The binder covers a mostly helical face of a DUF3562 domain-containing protein from Burkholderia. This surface combines tyrosines and leucines with an exposed loop and several charged side chains, and two binder helices lie across it. All structures and binding outcomes here are computed, and none has been tested by experiment.

Target: MAAQINVEEIVESIASETRMPKETVSELYEKTLAEYRDGARILDYVALLAAKRVRDDLRQQQKRH

Starting binder: PSEFLKKYIKADKIALRVADKLADEFQKESGLSGEEAKEKMKEILKAFLDIQDENDLPIDDEEAAEKILKKLMKKILAAQ

The predicted pose of the binder on its target:
Amino acid sequence: MAAQINVEEIVESIASETRMPKETVSELYEKTLAEYRDGARILDYVALLAAKRVRDDLRQQQKRH
Amino acid sequence: PSEFLKKYIKADKIALRVADKLADEFQKESGLSGEEAKEKMKEILKAFLDIQDENDLPIDDEEAAEKILKKLMKKILAAQ
């Protein structure tokens, strides 16, 4: 079986780190994951990059008014 | 998507494509198991993303991304 992405664990980790609601993180992560997954072969790399960018994006939002 | 995410989408998809392309070569050259090679490549990807972050510059050219990723692969293999 190909590597399975544990979206719930990733979302919970990001929500905890950024102090954002899980629903907000889940929506953003799922959309970002879907964008990166198209055409990708190795899902572990997709999960890694999507998580990094969602985390970065949410941190940038917290620095804005 | 936010303007921040829009800035990096192309570069991130290029990095994923290049990593997919280089994964088999890396496993072969490293002598690692498939799982170990995959974890080591994730470390290489993290280092690549750190380079982009440090320079505040998405690398959205496939040739440039491949060059940098290959350099990182060689560096990590030399350390093992």

Each variant changes the binder and is compared with the reference, the best design so far.

## Variant 1

If F4->M/D20->E/M41->V were made, would you predict a stronger or weaker binder?

Prediction: Much weaker. On helix 1, M4 loses the phenylalanine's packing against target D56, D57 and Q60. E20 touches target I42 but lacks the aspartate's hydrogen bonds to the target's loop backbone. On helix 2, the shorter V41 loses target Y45. Three sites weaken together, so none can be singled out.

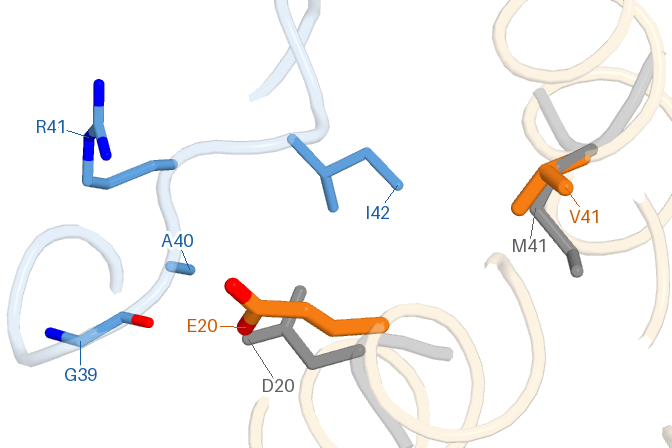
D20->E and M41->V near target R41 and I42, with the old binder laid onto the new pose, old side chains gray, new ones orange and target residues blue. These views use one predicted model apiece and draw its polar contacts as dashes; only those that persist from model to model count as bonds in the text.

## Variant 2

Should I9->Q/D20->E/A23->T be considered a downgrade from the reference?

Prediction: No, an upgrade, and it becomes the reference. This time E20 keeps the backbone hydrogen bonds to target R41 and I42, while its longer side chain adds packing on I42 and Y45. T23 packs on target I42 and hydrogen-bonds to Y45, both of which alanine only grazed. Q9 meets target E35 as isoleucine did. A fuller grip around the loop plausibly explains the gain.

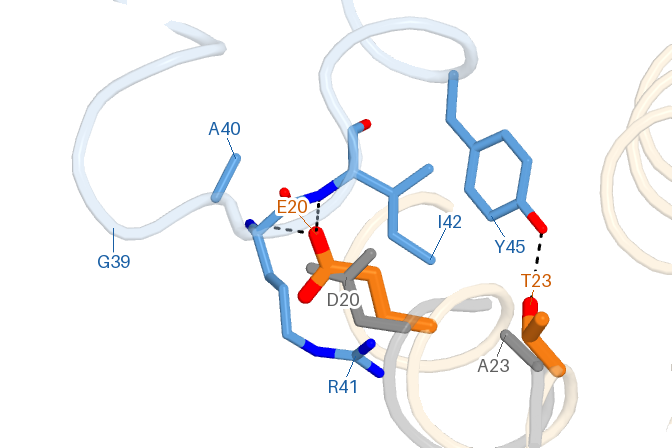
D20->E and A23->T beside target R41, I42 and Y45.

## Variant 3

What is the likely effect of A19->G/Q52->M/D60->E?

Prediction: Likely a large loss in binding. G19 lacks the methyl group that rested on target Y45, and glycine also tends to destabilize a helix. Binder positions 52 and 60 have little or no target contact before or after, which makes the glycine the main suspect.

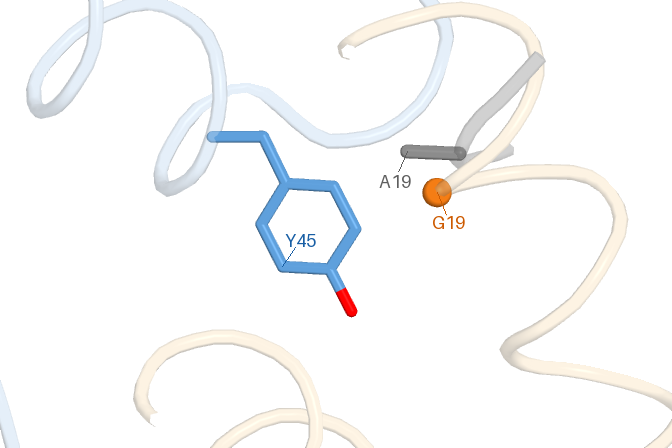
A19->G beside target Y45.

## Variant 4

How is F4->R/Q52->M/D53->G expected to fare against the reference?

Prediction: About equally, so the reference stays. R4 keeps only target Q60 of the phenylalanine's four partners, and M52 still just brushes target R53. G53, on helix 2, gives up a salt bridge to target K52 but also removes a negative charge near target D56, effects that may offset each other.

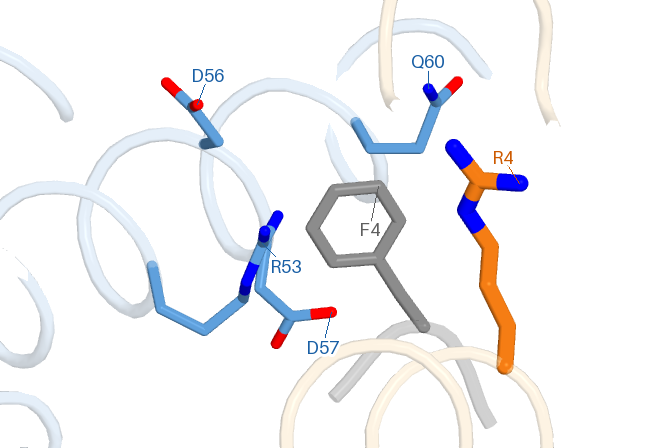
F4->R near target R53, D56, D57 and Q60.

## Variant 5

Should I expect F4->L/Q9->L/L16->Y to leave binding intact, or change it?

Prediction: Change it, for the worse. Position 16 sits mid-helix against target Y36, Y45, V46 and L49. Tyrosine there adds a hydrogen bond to the backbone of target Y36 and reaches A40, but loses Y45, perhaps because the ring fits this hydrophobic patch poorly. L4 keeps only target D56 and D57, and L9 moves from target E35 to Y36.

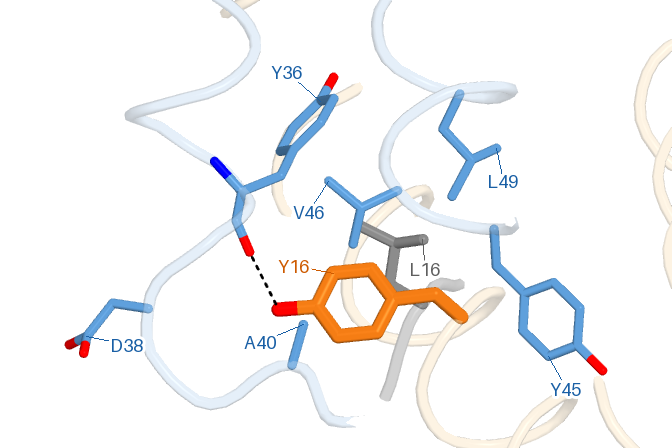
L16->Y among target Y36, A40, Y45, V46 and L49.

## Variant 6

Is predicted binding better after Y8->S/D12->S/D53->N, or not?

Prediction: Not. It is far worse, and no reliable bound arrangement emerges. In the reference, binder Y8 lies against target R53, while D12 forms a salt bridge with that arginine and a hydrogen bond with target Y36. Small, neutral serines probably cannot fill these roles. N53 also gives up the charge that paired with target K52.

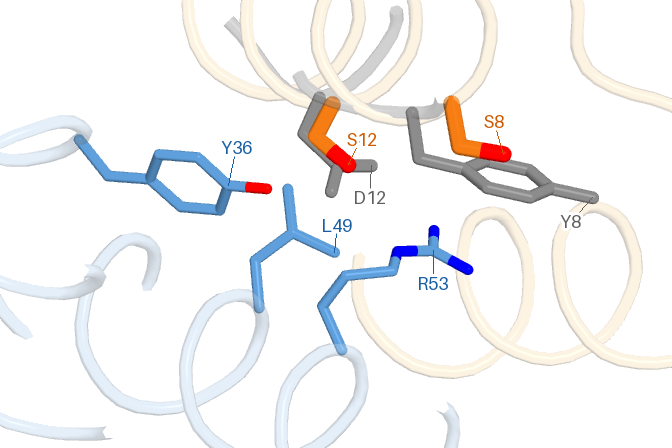
D12->S and Y8->S near target Y36, L49 and R53, with the variant laid onto the earlier design's pose.

## Variant 7

If L5->T/E20->D/K38->A were made, would you predict a stronger or weaker binder?

Prediction: Much weaker. Near the start of helix 1, the small, polar T5 loses leucine's packing on target L28, R53 and D57. D20 gains a salt bridge to target R41 but loses the loop hydrogen bonds and target Y45. On helix 2, A38 is too short to keep lysine's packing on target I42 and Y45.

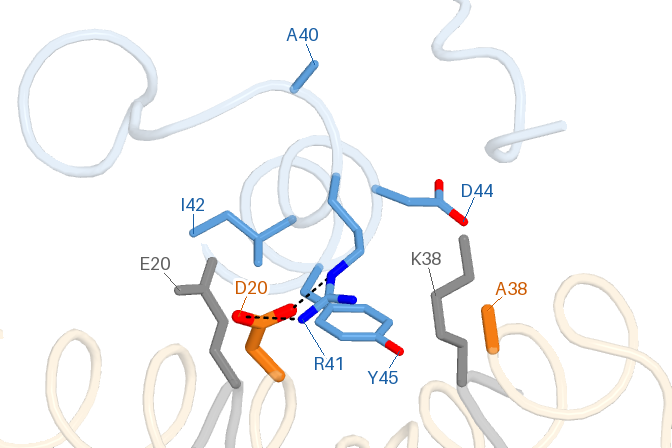
E20->D and K38->A near target R41, I42, D44 and Y45.

## Variant 8

Should F4->K/Q9->I/M41->F be considered a downgrade from the reference?

Prediction: Yes, a downgrade. K4 only skims target Q60, I9 keeps target E35 and adds Y36, and F41 rests on target Y45 as methionine did. Elsewhere, binder L16 loses target Y36 and binder E20 loses Y45, hinting that helix 1 sits less snugly.

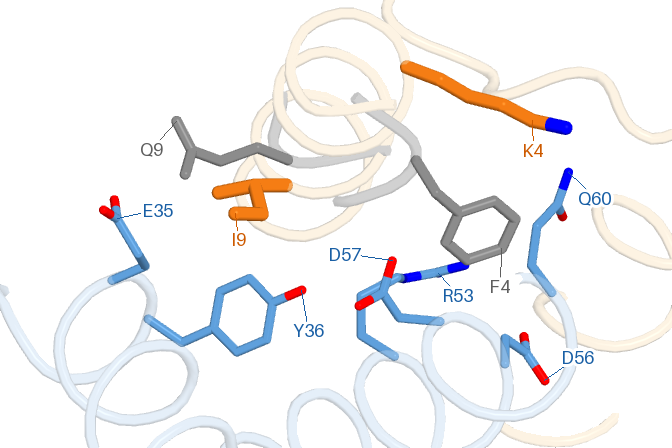
F4->K and Q9->I near target E35, Y36, D56 and Q60.

## Variant 9

What is the likely effect of F4->Q/L16->H/D53->E?

Prediction: Likely a large loss in binding, with no dependable model of the complex. Q4 removes an aromatic ring and E53 lengthens an acid, but both positions were changed in variant 4 without net cost. Suspicion therefore falls on H16, a polar ring facing the target's hydrophobic patch.

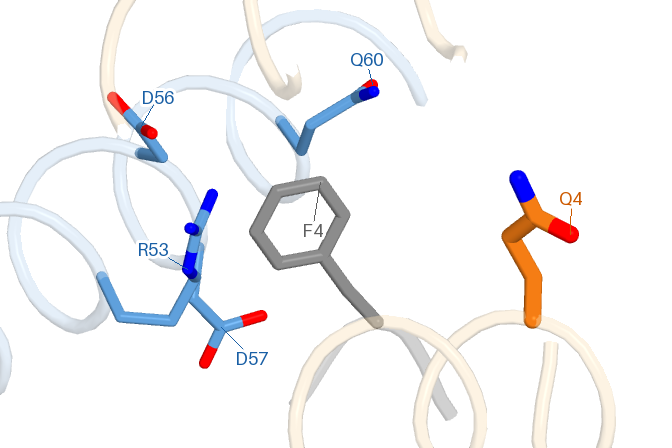
F4->Q near target R53, D56, D57 and Q60, with the variant laid onto the earlier design's pose.

## Variant 10

How is K13->E/E20->Q/K42->M expected to fare against the reference?

Prediction: It fares worse. Binder K13 offers target E35 a salt bridge and a backbone hydrogen bond. E13 makes neither, and like charges may keep it away. Q20 retains most of glutamate's loop contacts, losing one hydrogen bond to target R41. M42, on helix 2, keeps target Y45 and L48 and adds D44.

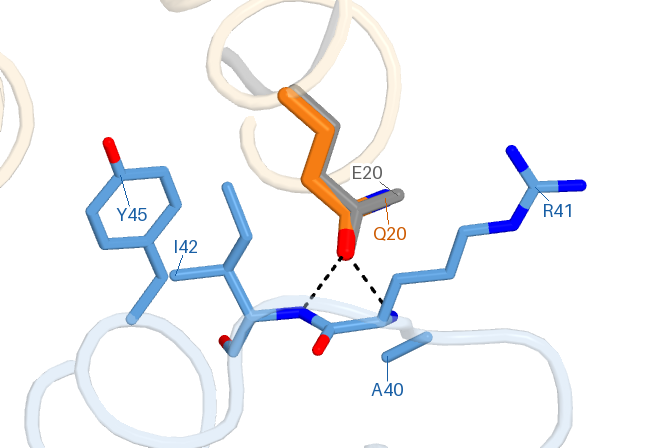
E20->Q beside target R41, I42 and Y45.

## Variant 11

Should I expect Q9->I/E20->D/T23->Y to leave binding intact, or change it?

Prediction: Change it, much for the worse. The bulky Y23 loses threonine's hydrogen bond to target Y45 and hardly meets I42. D20 keeps only a hydrogen bond to the backbone of target R41. I9 adds target T32 and Y36, which apparently cannot make up for the loosened hold on the loop.

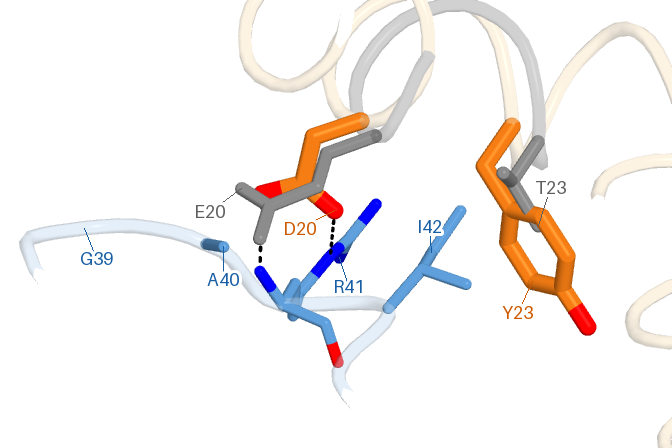
E20->D and T23->Y near target R41 and I42, with the old binder laid onto the new pose.

## Variant 12

Is predicted binding better after F4->E/L5->M/T23->N, or not?

Prediction: Not better; about unchanged, so the reference stays. N23 reproduces threonine's packing on target I42 and hydrogen bond to Y45. M5 keeps target R53 and D57, though not L28. E4 has no lasting target contact, suggesting that the phenylalanine is dispensable here despite its many neighbors.

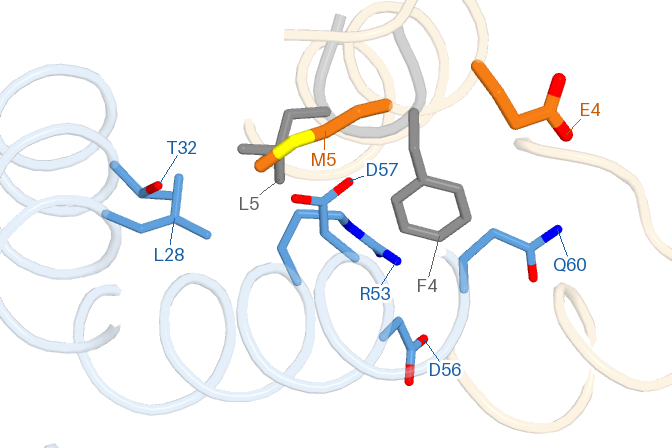
L5->M and F4->E near target L28, R53, D57 and Q60.

## Variant 13

If F4->M/Y8->I/D53->S were made, would you predict a stronger or weaker binder?

Prediction: Weaker. M4 makes no stable contact, I8 still touches target R53, and S53 replaces the salt bridge to target K52 with a hydrogen bond. Binder L5 also loses target L28 and R53. Since positions 4 and 53 have tolerated change, the missing flat ring against the target's arginine may matter most.

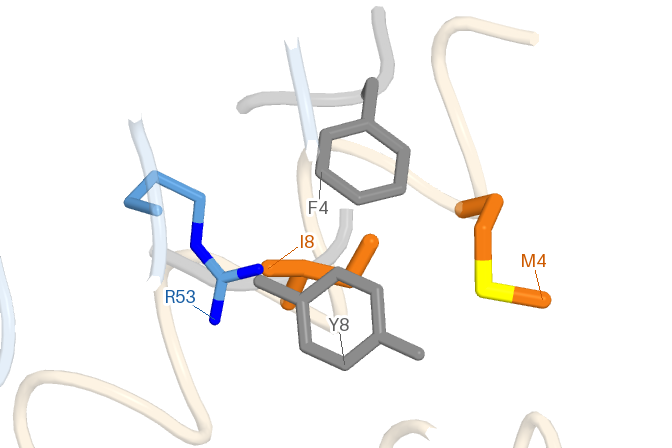
F4->M and Y8->I with target R53, the old binder laid onto the new pose.

## Variant 14

Should P1->S/L16->I/S33->K be considered a downgrade from the reference?

Prediction: No, an upgrade, and it becomes the reference. I16 keeps all four of leucine's target partners, Y36, Y45, V46 and L49. In the binder's loops, S1 only grazes target D57 and K33 stays clear. Binder K38 regains a salt bridge to target D44, while K13 loses its bridge to target E35 and packs on Y36. Isoleucine may fit better, but the contacts do not clearly explain the gain.

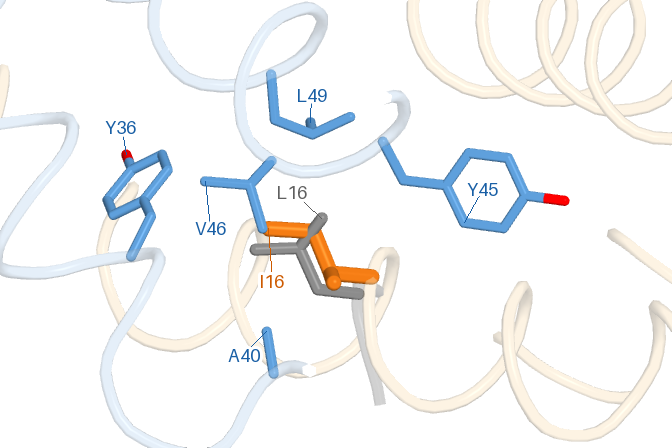
L16->I among target Y36, Y45, V46 and L49.

## Variant 15

What is the likely effect of S2->M/Q9->L/D12->Q?

Prediction: Likely a large loss in binding. Q12 still packs on target Y36 and L49 but loses both the hydrogen bond to Y36 and the salt bridge to R53. L9 gains packing on target Y36, position 2 remains out of contact, and binder F4 loses target D56, D57 and Q60. Together with variant 6, this points to the aspartate as an anchor.

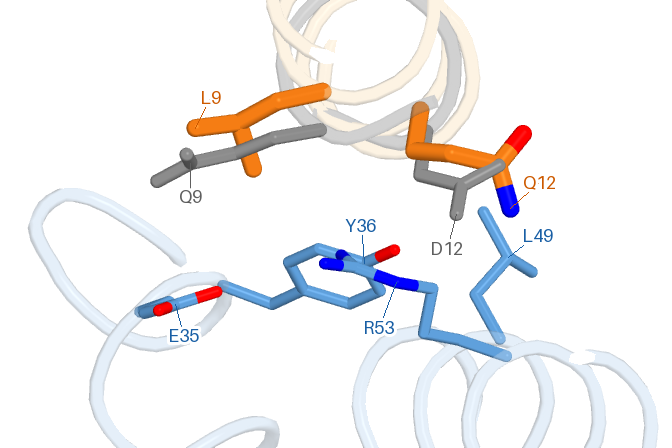
D12->Q and Q9->L near target E35, Y36, L49 and R53.

## Variant 16

How is K13->N/I16->R/E20->T expected to fare against the reference?

Prediction: Far worse, with no trustworthy placement on the target. R16 brings a charge to the position facing the hydrophobic patch. The shorter N13 and T20 may also fail to reach the backbone of target E35 and the target loop, respectively. Any of these could contribute.

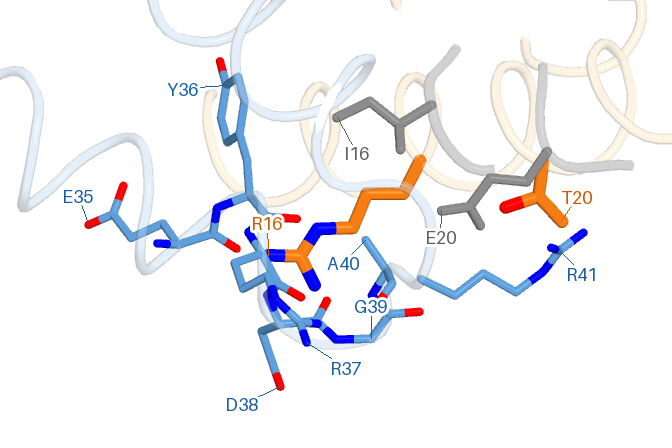
I16->R and E20->T near target Y36, A40 and R41, with the variant laid onto the earlier design's pose.

## Variant 17

Should I expect F4->Y/E20->K/T23->N to leave binding intact, or change it?

Prediction: Change it, much for the worse. Y4 adds hydrogen bonds to target R53 and D56. K20, however, pairs with target D38 and abandons the loop backbone, whose amide groups suit an acceptor that lysine cannot supply. N23, which held its contacts in variant 12, now loses them, possibly as a consequence.

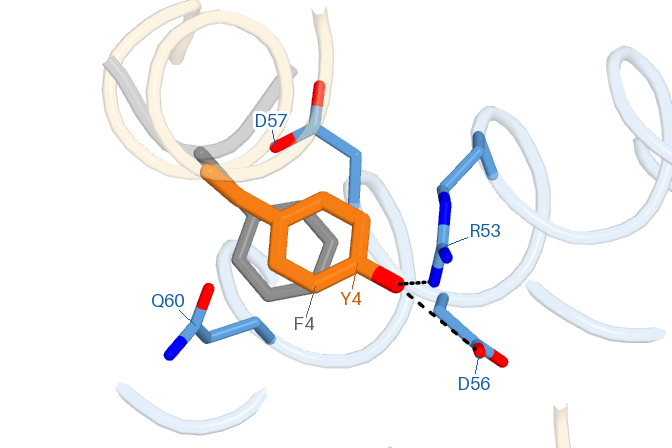
F4->Y beside target R53, D56, D57 and Q60.

## Variant 18

Is predicted binding better after Q9->G/I16->P/E20->D, or not?

Prediction: Not. It is far worse, and the binder shifts on the target. P16 reaches target A40 but loses Y45 and V46, while G9 touches nothing consistently. D20 still hydrogen-bonds to the loop but loses target A40 and Y45. Proline and glycine probably disturb helix 1, which would fit binder F4 losing most of its contacts.

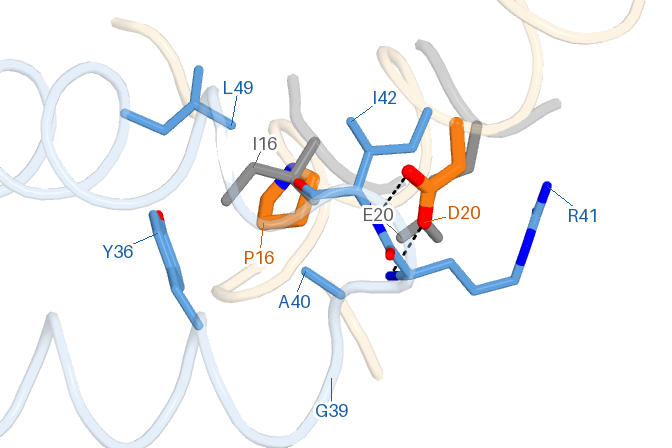
E20->D and I16->P near target Y36, R41, I42 and L49, with the old binder laid onto the new pose.

## Variant 19

If L5->M/E20->D/K46->I were made, would you predict a stronger or weaker binder?

Prediction: Neither; comparable to before, so the reference stays. M5 trades target L28 for T32, and I46, on helix 2, packs on target L48 as lysine did. D20 loses target A40 and Y45 but keeps the hydrogen bonds to R41 and I42. Aspartate thus seems workable here, so the earlier losses with it probably depend on the accompanying changes.

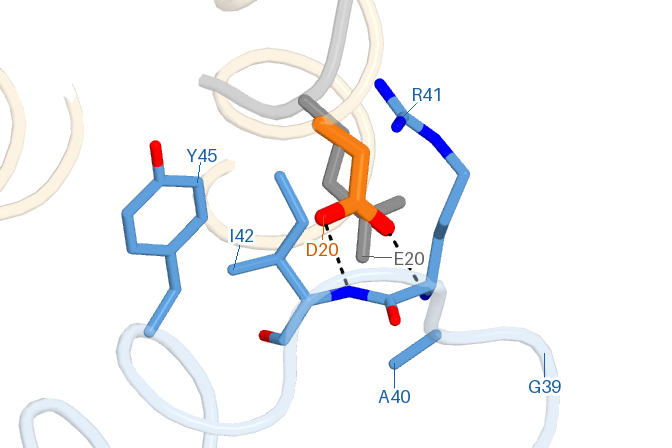
E20->D beside target R41, I42 and Y45.

## What the predictions favor

The best design is variant 14, predicted to bind far better than the start through a confidently modelled interface. It carries I9->Q/D20->E/A23->T and P1->S/L16->I/S33->K, and no variant isolates any one of these changes.

Final binder: SSEFLKKYQKADKIAIRVAEKLTDEFQKESGLKGEEAKEKMKEILKAFLDIQDENDLPIDDEEAAEKILKKLMKKILAAQ

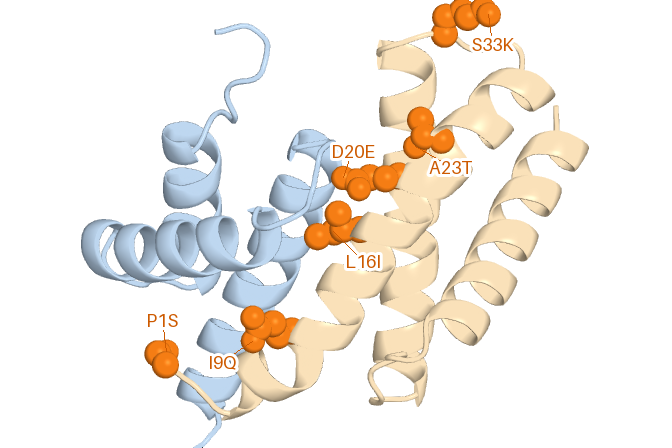
The final complex, with the target pale blue, the binder pale orange and side chains that differ from the start as orange spheres.

The predictions favor an unbroken helix 1 with isoleucine or leucine at 16 against target Y36, Y45, V46 and L49. On one side, D12 links target Y36 and R53, with Y8 and leucine or methionine at 5 also covering R53, and K13 reaching target E35. On the other, an acid at 20 holds the backbone of target R41 and I42, A19 rests on target Y45, and a small polar residue at 23 hydrogen-bonds to it. Helix 2 adds long side chains at 41, 42, 45, 46 and 49 along target Y45, L48 and L49.

Binder positions 4 and 53 appear more forgiving. The predictions argue against an aromatic, charged or proline residue at 16, a neutral residue at 12, charge reversal at 13 or 20, glycine at 19 and bulk at 23, although each was seen only alongside other changes.